The target is a bacterial NIPSNAP protein, or possibly one domain of it: MGLRTLFLMGLYFFGYAAALGQRPVYQLRIYKLHAGNEQHFHKRFSEQCMPIMRRYGFDIVFTSESGEAGHKDFVYLLRWKDRDTQNAAWKRFLADPEWVEIKRVTAARWGDLVDEVQDRSLDLLPYTPKPSQVP

The starting binder is a nanobody, numbered sequentially rather than by an antibody scheme: QVQLQESGGGSVQAGGSLRLSCVASGSISTILAMDWYRQAPGKQRELVAGISSSGDTNYGDFVKGRFTISRDNAKNTVYLQMDSLKPEDTAVYYCAAIIKDKKGQEDFYWGHGTQVTVSS

Predicted structure:
Amino acid sequence: MGLRTLFLMGLYFFGYAAALGQRPVYQLRIYKLHAGNEQHFHKRFSEQCMPIMRRYGFDIVFTSESGEAGHKDFVYLLRWKDRDTQNAAWKRFLADPEWVEIKRVTAARWGDLVDEVQDRSLDLLPYTPKPSQVP
Amino acid sequence: QVQLQESGGGSVQAGGSLRLSCVASGSISTILAMDWYRQAPGKQRELVAGISSSGDTNYGDFVKGRFTISRDNAKNTVYLQMDSLKPEDTAVYYCAAIIKDKKGQEDFYWGHGTQVTVSS
Repeated sequence: MGLRTLFLMGLYFFGYAAALGQRPVYQLRIYKLHAGNEQHFHKRFSEQCMPIMRRYGFDIVFTSESGEAGHKDFVYLLRWKDRDTQNAAWKRFLADPEWVEIKRVTAARWGDLVDEVQDRSLDLLPYTPKPSQVP
Repeated sequence: QVQLQESGGGSVQAGGSLRLSCVASGSISTILAMDWYRQAPGKQRELVAGISSSGDTNYGDFVKGRFTISRDNAKNTVYLQMDSLKPEDTAVYYCAAIIKDKKGQEDFYWGHGTQVTVSS
């Protein structure tokens, strides 16, 4: 039961823990943009929101827009290493004094930029292709 | 009742160093993240550094390697090592934390602040 047994137990335990739930969490966000305010939303999100989110460890996989004029959705995907990280990062971001003030000022000037938010938790499927690197 | 208490502030000459500490106490199950913010006179409070329960760190853009955050989980304490200090680092520094209480509720908490003054 010497060193060899301890080594095998260590490998078994490590592999077992990894199999039980060290998977990333994906979060899909779907914003219905207020008609007429789309460009104000995009400017705020790209120039102010994203840099502040980055400070709190937000990993934005993609941003996109869909729909037709007057009915645009903004869709973005976040990746998290676990749910505790996700929850803490959101609370820290939403409490950030700079972001709080930005939302207040833009609401006072333009009104609502977003009419509705949908939030979906996603689990990646095992057949998902590996992401390619794009220059 | 959760409390955050900063210490280690003070006055230092430009180019010098300070180490801030923040201790969390009270009805704590888990500390999910601890952060340092600062607020200079006439300016908005801004993130300096943060550290998660797993040890992942993040820094405000202006830090650029001059400050280092670290954590002692056994003592519910976060530290901010500040090197190469500049007069523009003069501010009140606040500890903040995301804390899960014993019922599993997660809330954001602020400390009282500690003054850091850097003279030229």

The site on the target is mostly helical and rich in charge. It offers basic R55, K81, K91 and R92 and acidic D82, D84 and E98, with Y56, A88, A95 and P97 as nonpolar surfaces to rest against. All structures and binding effects here are predictions, not measurements, and may be mistaken. Each round swaps residues in the parent, the best design so far.

Round 1 tries L32Y/S54N/D56W/N58R, and computed binding drops sharply. In the parent, S54 and D56 bond to target K81, while N58 hydrogen-bonds to target R92 and the R55 backbone. The variant has no reliable pose, but removing an acid and adding arginine plausibly suits this basic patch badly.

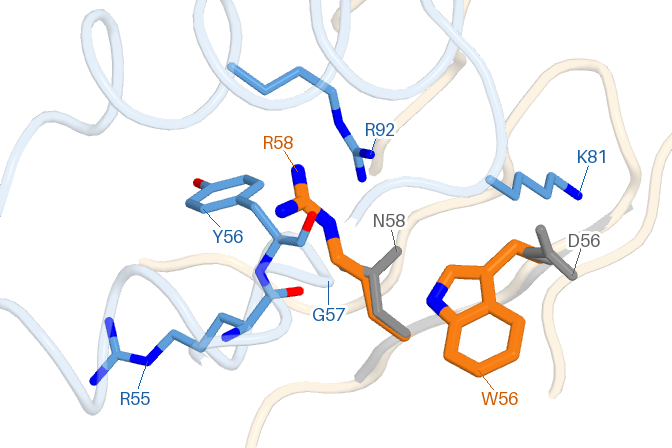
N58R and D56W near target R55, K81 and R92, with old side chains gray, new ones orange and target residues blue. Here and below, any dashes link polar atoms that lie close in one sampled model; only those that persist from model to model count as bonds in the text.

In round 2, I98L/K100W/E106W/F108Q is a much poorer predicted binder. The parent's CDR3 loop lays I98, E106 and F108 along the target helix bearing K91, R92 and A95. The new contacts are uncertain, though trading phenylalanine for polar glutamine may weaken that packing.

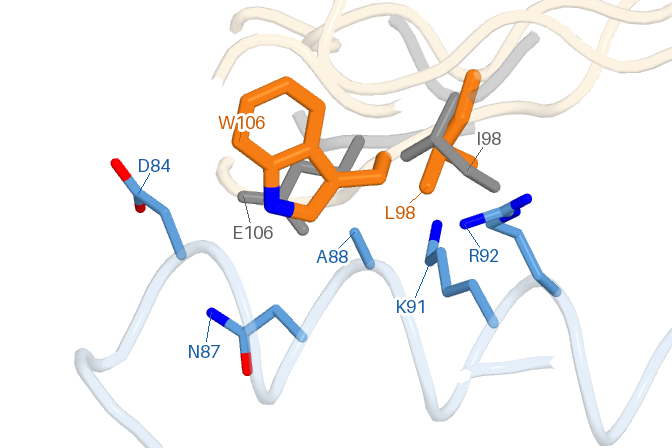
I98L and E106W beside target D84, K91 and R92.

The calculation strongly disfavors round 3, L32F/D35R/N58A. Binder D35 forms a salt bridge with target R92, so arginine here would probably turn attraction into repulsion. No dependable model of the variant confirms this.

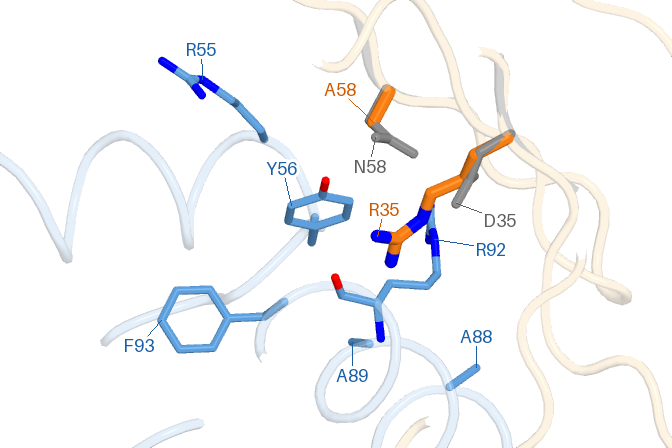
N58A and D35R with target R55, Y56 and R92.

Round 4, D56K/N58K/E106T, is predicted to be very damaging. The complex is unresolved, but two lysines replace CDR2 residues that bond to target K81, R55 and R92, again suggesting a clash of positive charges.

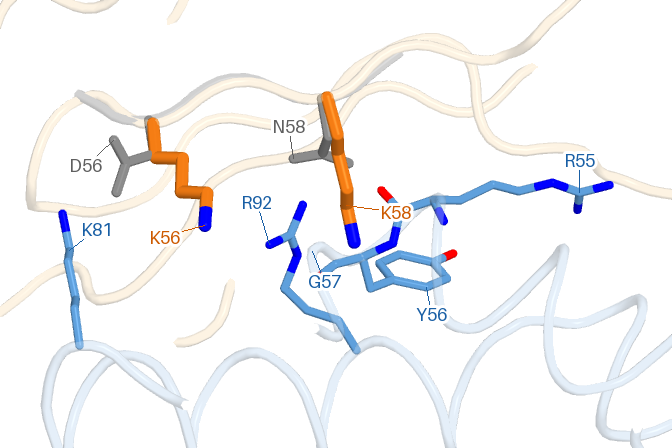
N58K and D56K near target R55, K81 and R92.

With D35I/G50S/D56E/E106F in round 5, computed binding falls steeply. Isoleucine cannot reproduce the salt bridge from binder D35 to target R92. With four swaps and no trustworthy pose, that is only one candidate cause.

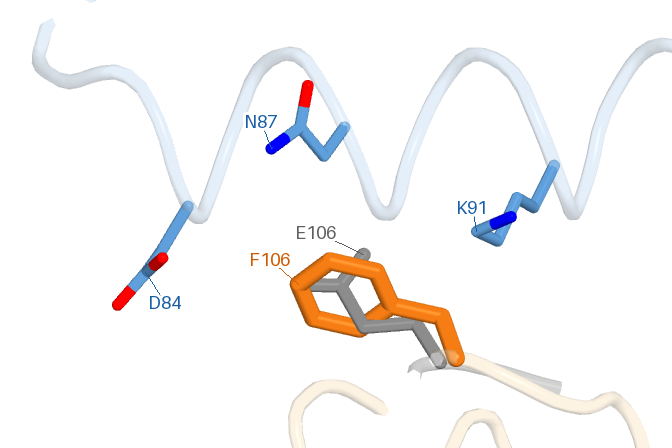
E106F beside target D84, N87 and K91.

Round 6, S52V/D56T, is a far better predicted binder and becomes the parent. In CDR2, S52 had no steady partner, whereas V52 rests against target D84. T56 exchanges the salt bridge with target K81 for a hydrogen bond to D82, and binder S53 and S54 gain bonds to target D84 and D82, although framework Y37 loses its contacts. Shedding a negative charge may help the loop settle beside these acids, but neither swap is tested alone.

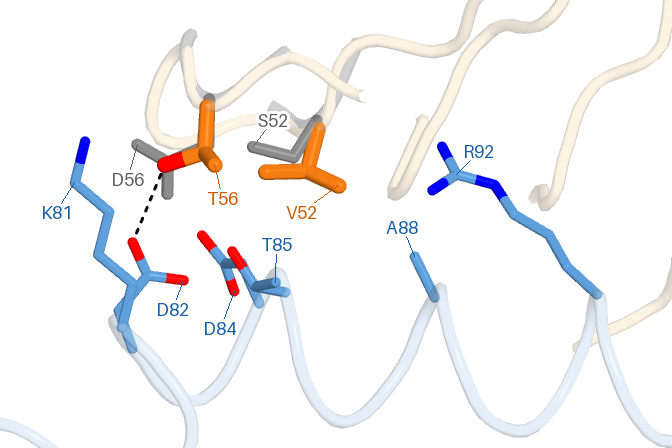
D56T and S52V with target K81, D82 and D84.

Round 7 brings G50N/S53G/I98Y/E106N, which is heavily disfavored. The variant cannot be placed reliably. Glycine lacks the S53 hydroxyl, a likely partner for target D84, and asparagine cannot keep the salt bridge that the parent's E106 makes with target K91.

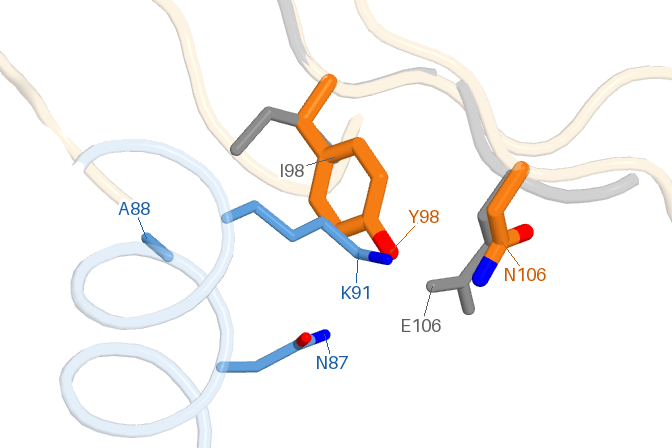
I98Y and E106N near target N87, A88 and K91.

Computed binding goes down in round 8, T56E/E106D. Binder E56 finds no steady partner where threonine bonded to target D82, perhaps because the acids repel. The shorter D106 still touches target K91 but loses the salt bridge.

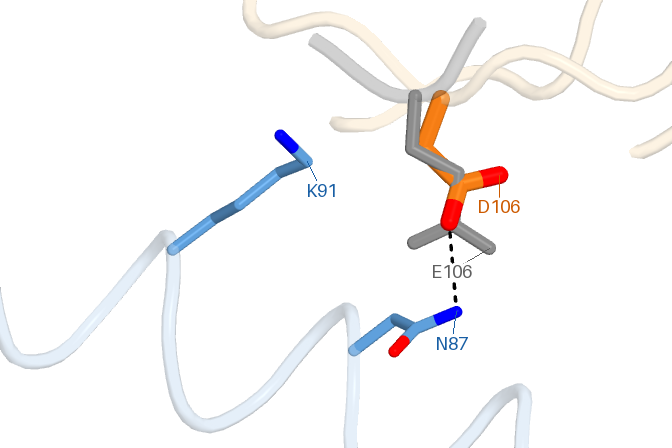
E106D beside target N87 and K91.

Round 9, I51V/V52L/N58L, is predicted to be advantageous and is carried forward. Binder L52 reaches target T85 as well as D84, and L58 lies against target Y56, which the parent's asparagine only grazed. Leucine is a natural partner for an aromatic ring. Position 51 stays peripheral, while binder L32 gains packing against target D84, N87 and A88. The added packing seems to outweigh hydrogen bonds lost from binder S53 and S54.

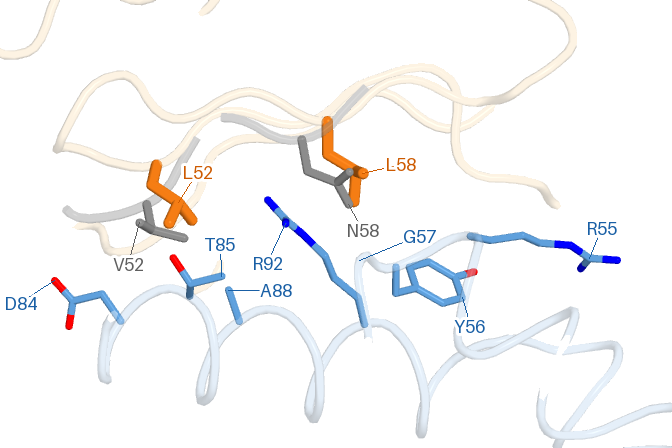
V52L and N58L with target Y56, D84 and T85.

In round 10, L32F/A33L/L52F/L58V is a much poorer predicted binder. F32 keeps leucine's partners, L33 presses on target A88 and R92, F52 trades target T85 for A88, and V58 loses its packing against target Y56. Three larger side chains around target A88 may crowd the interface, though the contacts alone do not explain so large a drop.

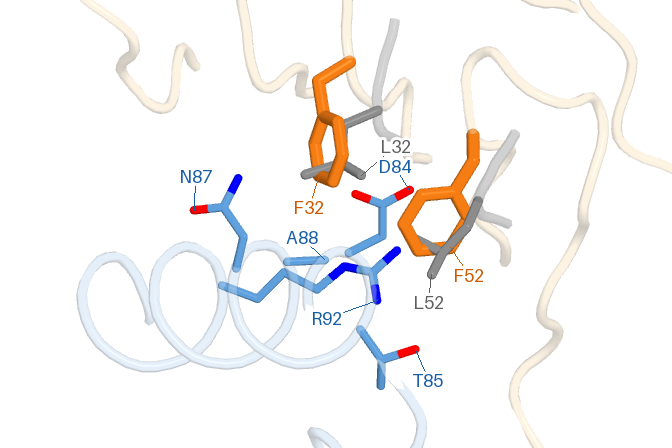
L32F and L52F near target D84, N87 and A88.

Round 11 tries V51L/L52V/L58V/E106M, and computed binding goes up, making this the parent. Both valines keep the leucines' partners, so V58 can reach target Y56 in this setting. L51 remains marginal. M106 lies against target N87, where glutamate made a hydrogen bond, and bonds through its backbone to target K91. Binder S53 and S54 regain bonds to target D84 and D82, and T56 switches from target K81 to T85. Smaller side chains may let CDR2 combine packing with hydrogen bonding.

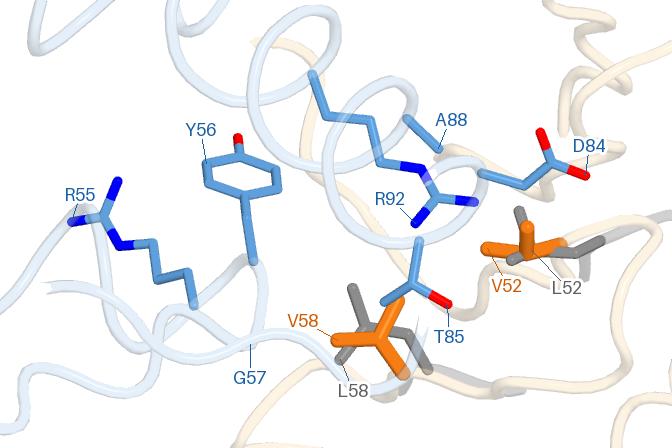
L52V and L58V with target Y56, D84 and T85.

Round 12, A33D/D35T/L51F/F108L, is predicted to be severely damaging. The binder adopts a different pose, with D33 and T35 both engaging target K91 and L108 resting on target L94 and A95. The new salt bridge from D33 apparently cannot make up for what D35 and F108 did at target R92.

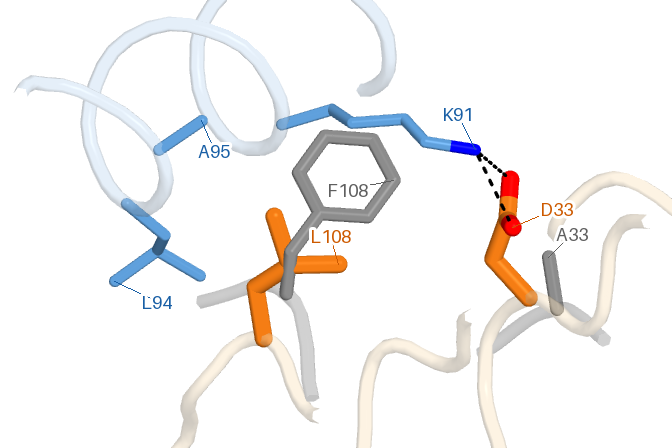
F108L and A33D near target K91, L94 and A95.

Computed binding plunges with L32V/S54Y/D107Y in round 13. The shorter V32 only brushes target D84, N87 and A88, where leucine sat firmly, and Y54 loses serine's hydrogen bond to target D82. Binder position 107 hardly meets the target either way.

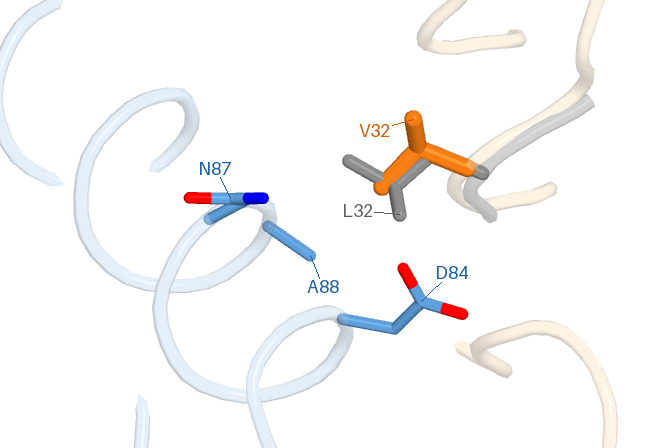
L32V beside target D84, N87 and A88.

The calculation strongly disfavors round 14, L32E/D35V/L51I. No credible pose emerges, but the swaps would put an acid beside target D84 and remove the one paired with target R92.

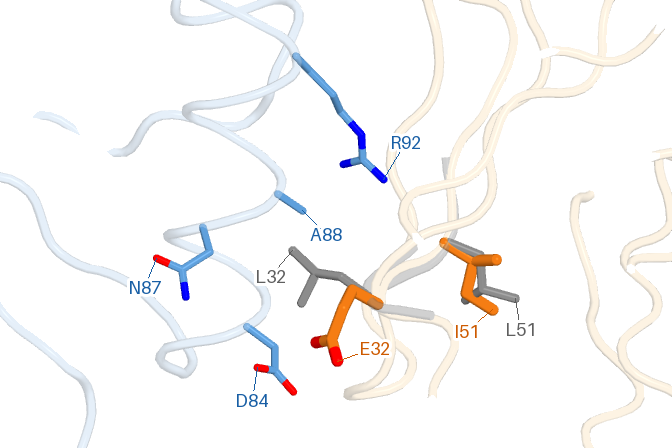
L32E and L51I with target D84, A88 and R92.

Round 15, G50Y/V52S, gives a far poorer predicted binder. Its geometry is uncertain. Tyrosine may not fit where binder G50 skims target R92, and serine offers less surface than valine to target D84 and T85.

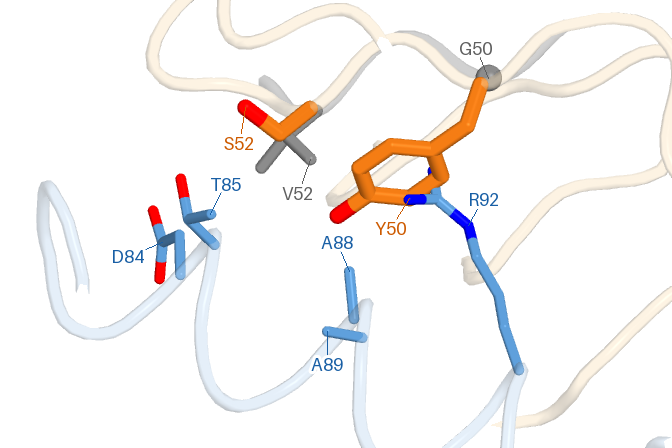
V52S and G50Y near target D84, T85 and R92.

In round 16, L32R/S53T/S54I is predicted to be highly damaging. It alters the L32 packing and both serines that bond to target D82 and D84. Isoleucine has no hydroxyl to offer, but without a reliable structure the cause stays open.

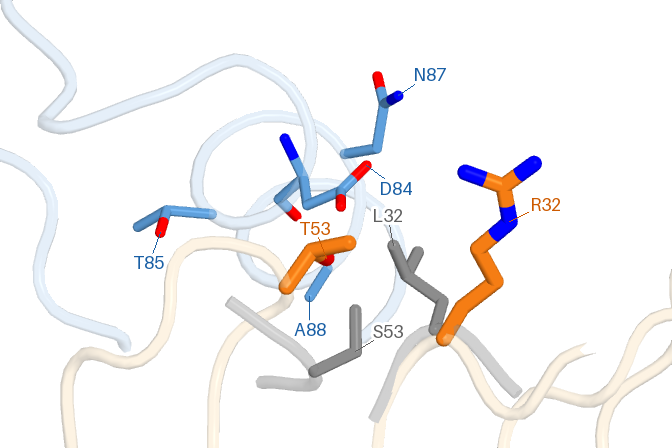
L32R and S53T beside target D84, T85 and N87.

Round 17 tries S54D/F108N, and computed binding goes far down. Binder D54 loses the bond to target D82, plausibly through repulsion, and N108 keeps little of phenylalanine's contact with target K91, R92 and A95. The pose shifts, costing binder L32 and V52 packing too.

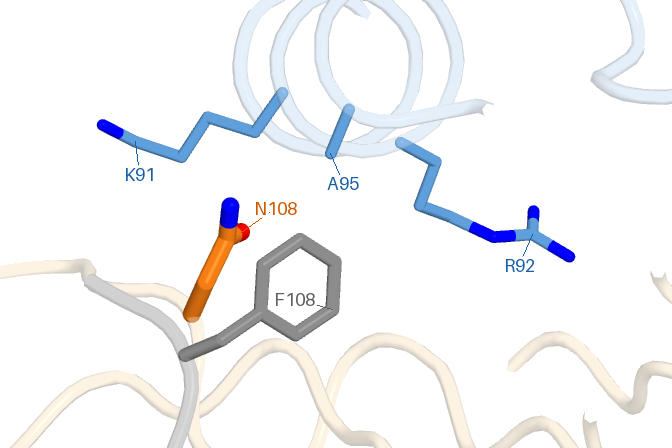
F108N with target K91, R92 and A95.

The best design comes from round 11. It differs from the start by I51L/S52V/D56T/N58V/E106M and is a far better predicted binder, with a confidently modelled interface: QVQLQESGGGSVQAGGSLRLSCVASGSISTILAMDWYRQAPGKQRELVAGLVSSGTTVYGDFVKGRFTISRDNAKNTVYLQMDSLKPEDTAVYYCAAIIKDKKGQMDFYWGHGTQVTVSS

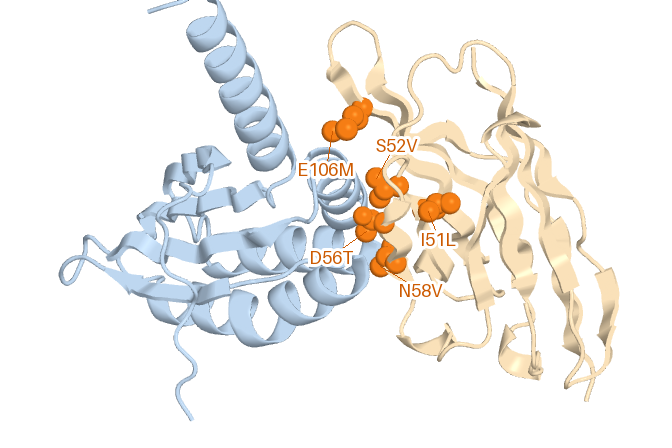
The whole final complex, with the target pale blue, the binder pale orange and side chains that differ from the start as orange spheres.

Against this target, the predictions favor nonpolar packing alongside a few well-placed polar groups. On the binder, L32, I98, M106 and aromatic F108 cover the target helix from D84 to A95. Valine or leucine suits position 52, against target D84 and T85, and position 58, which joins framework L47 on target Y56. Small, neutral hydroxyl side chains at 53, 54 and 56 bond to target D84, D82 and T85, and an aspartate at 35 pairs with target R92.

The predictions disfavor designs that replace binder L32, D35 or F108, enlarge G50, put positive charge at 56 or 58, or introduce acids at 54 or 56 near target D82. Every round combines swaps, so these preferences are inferred from groups of changes.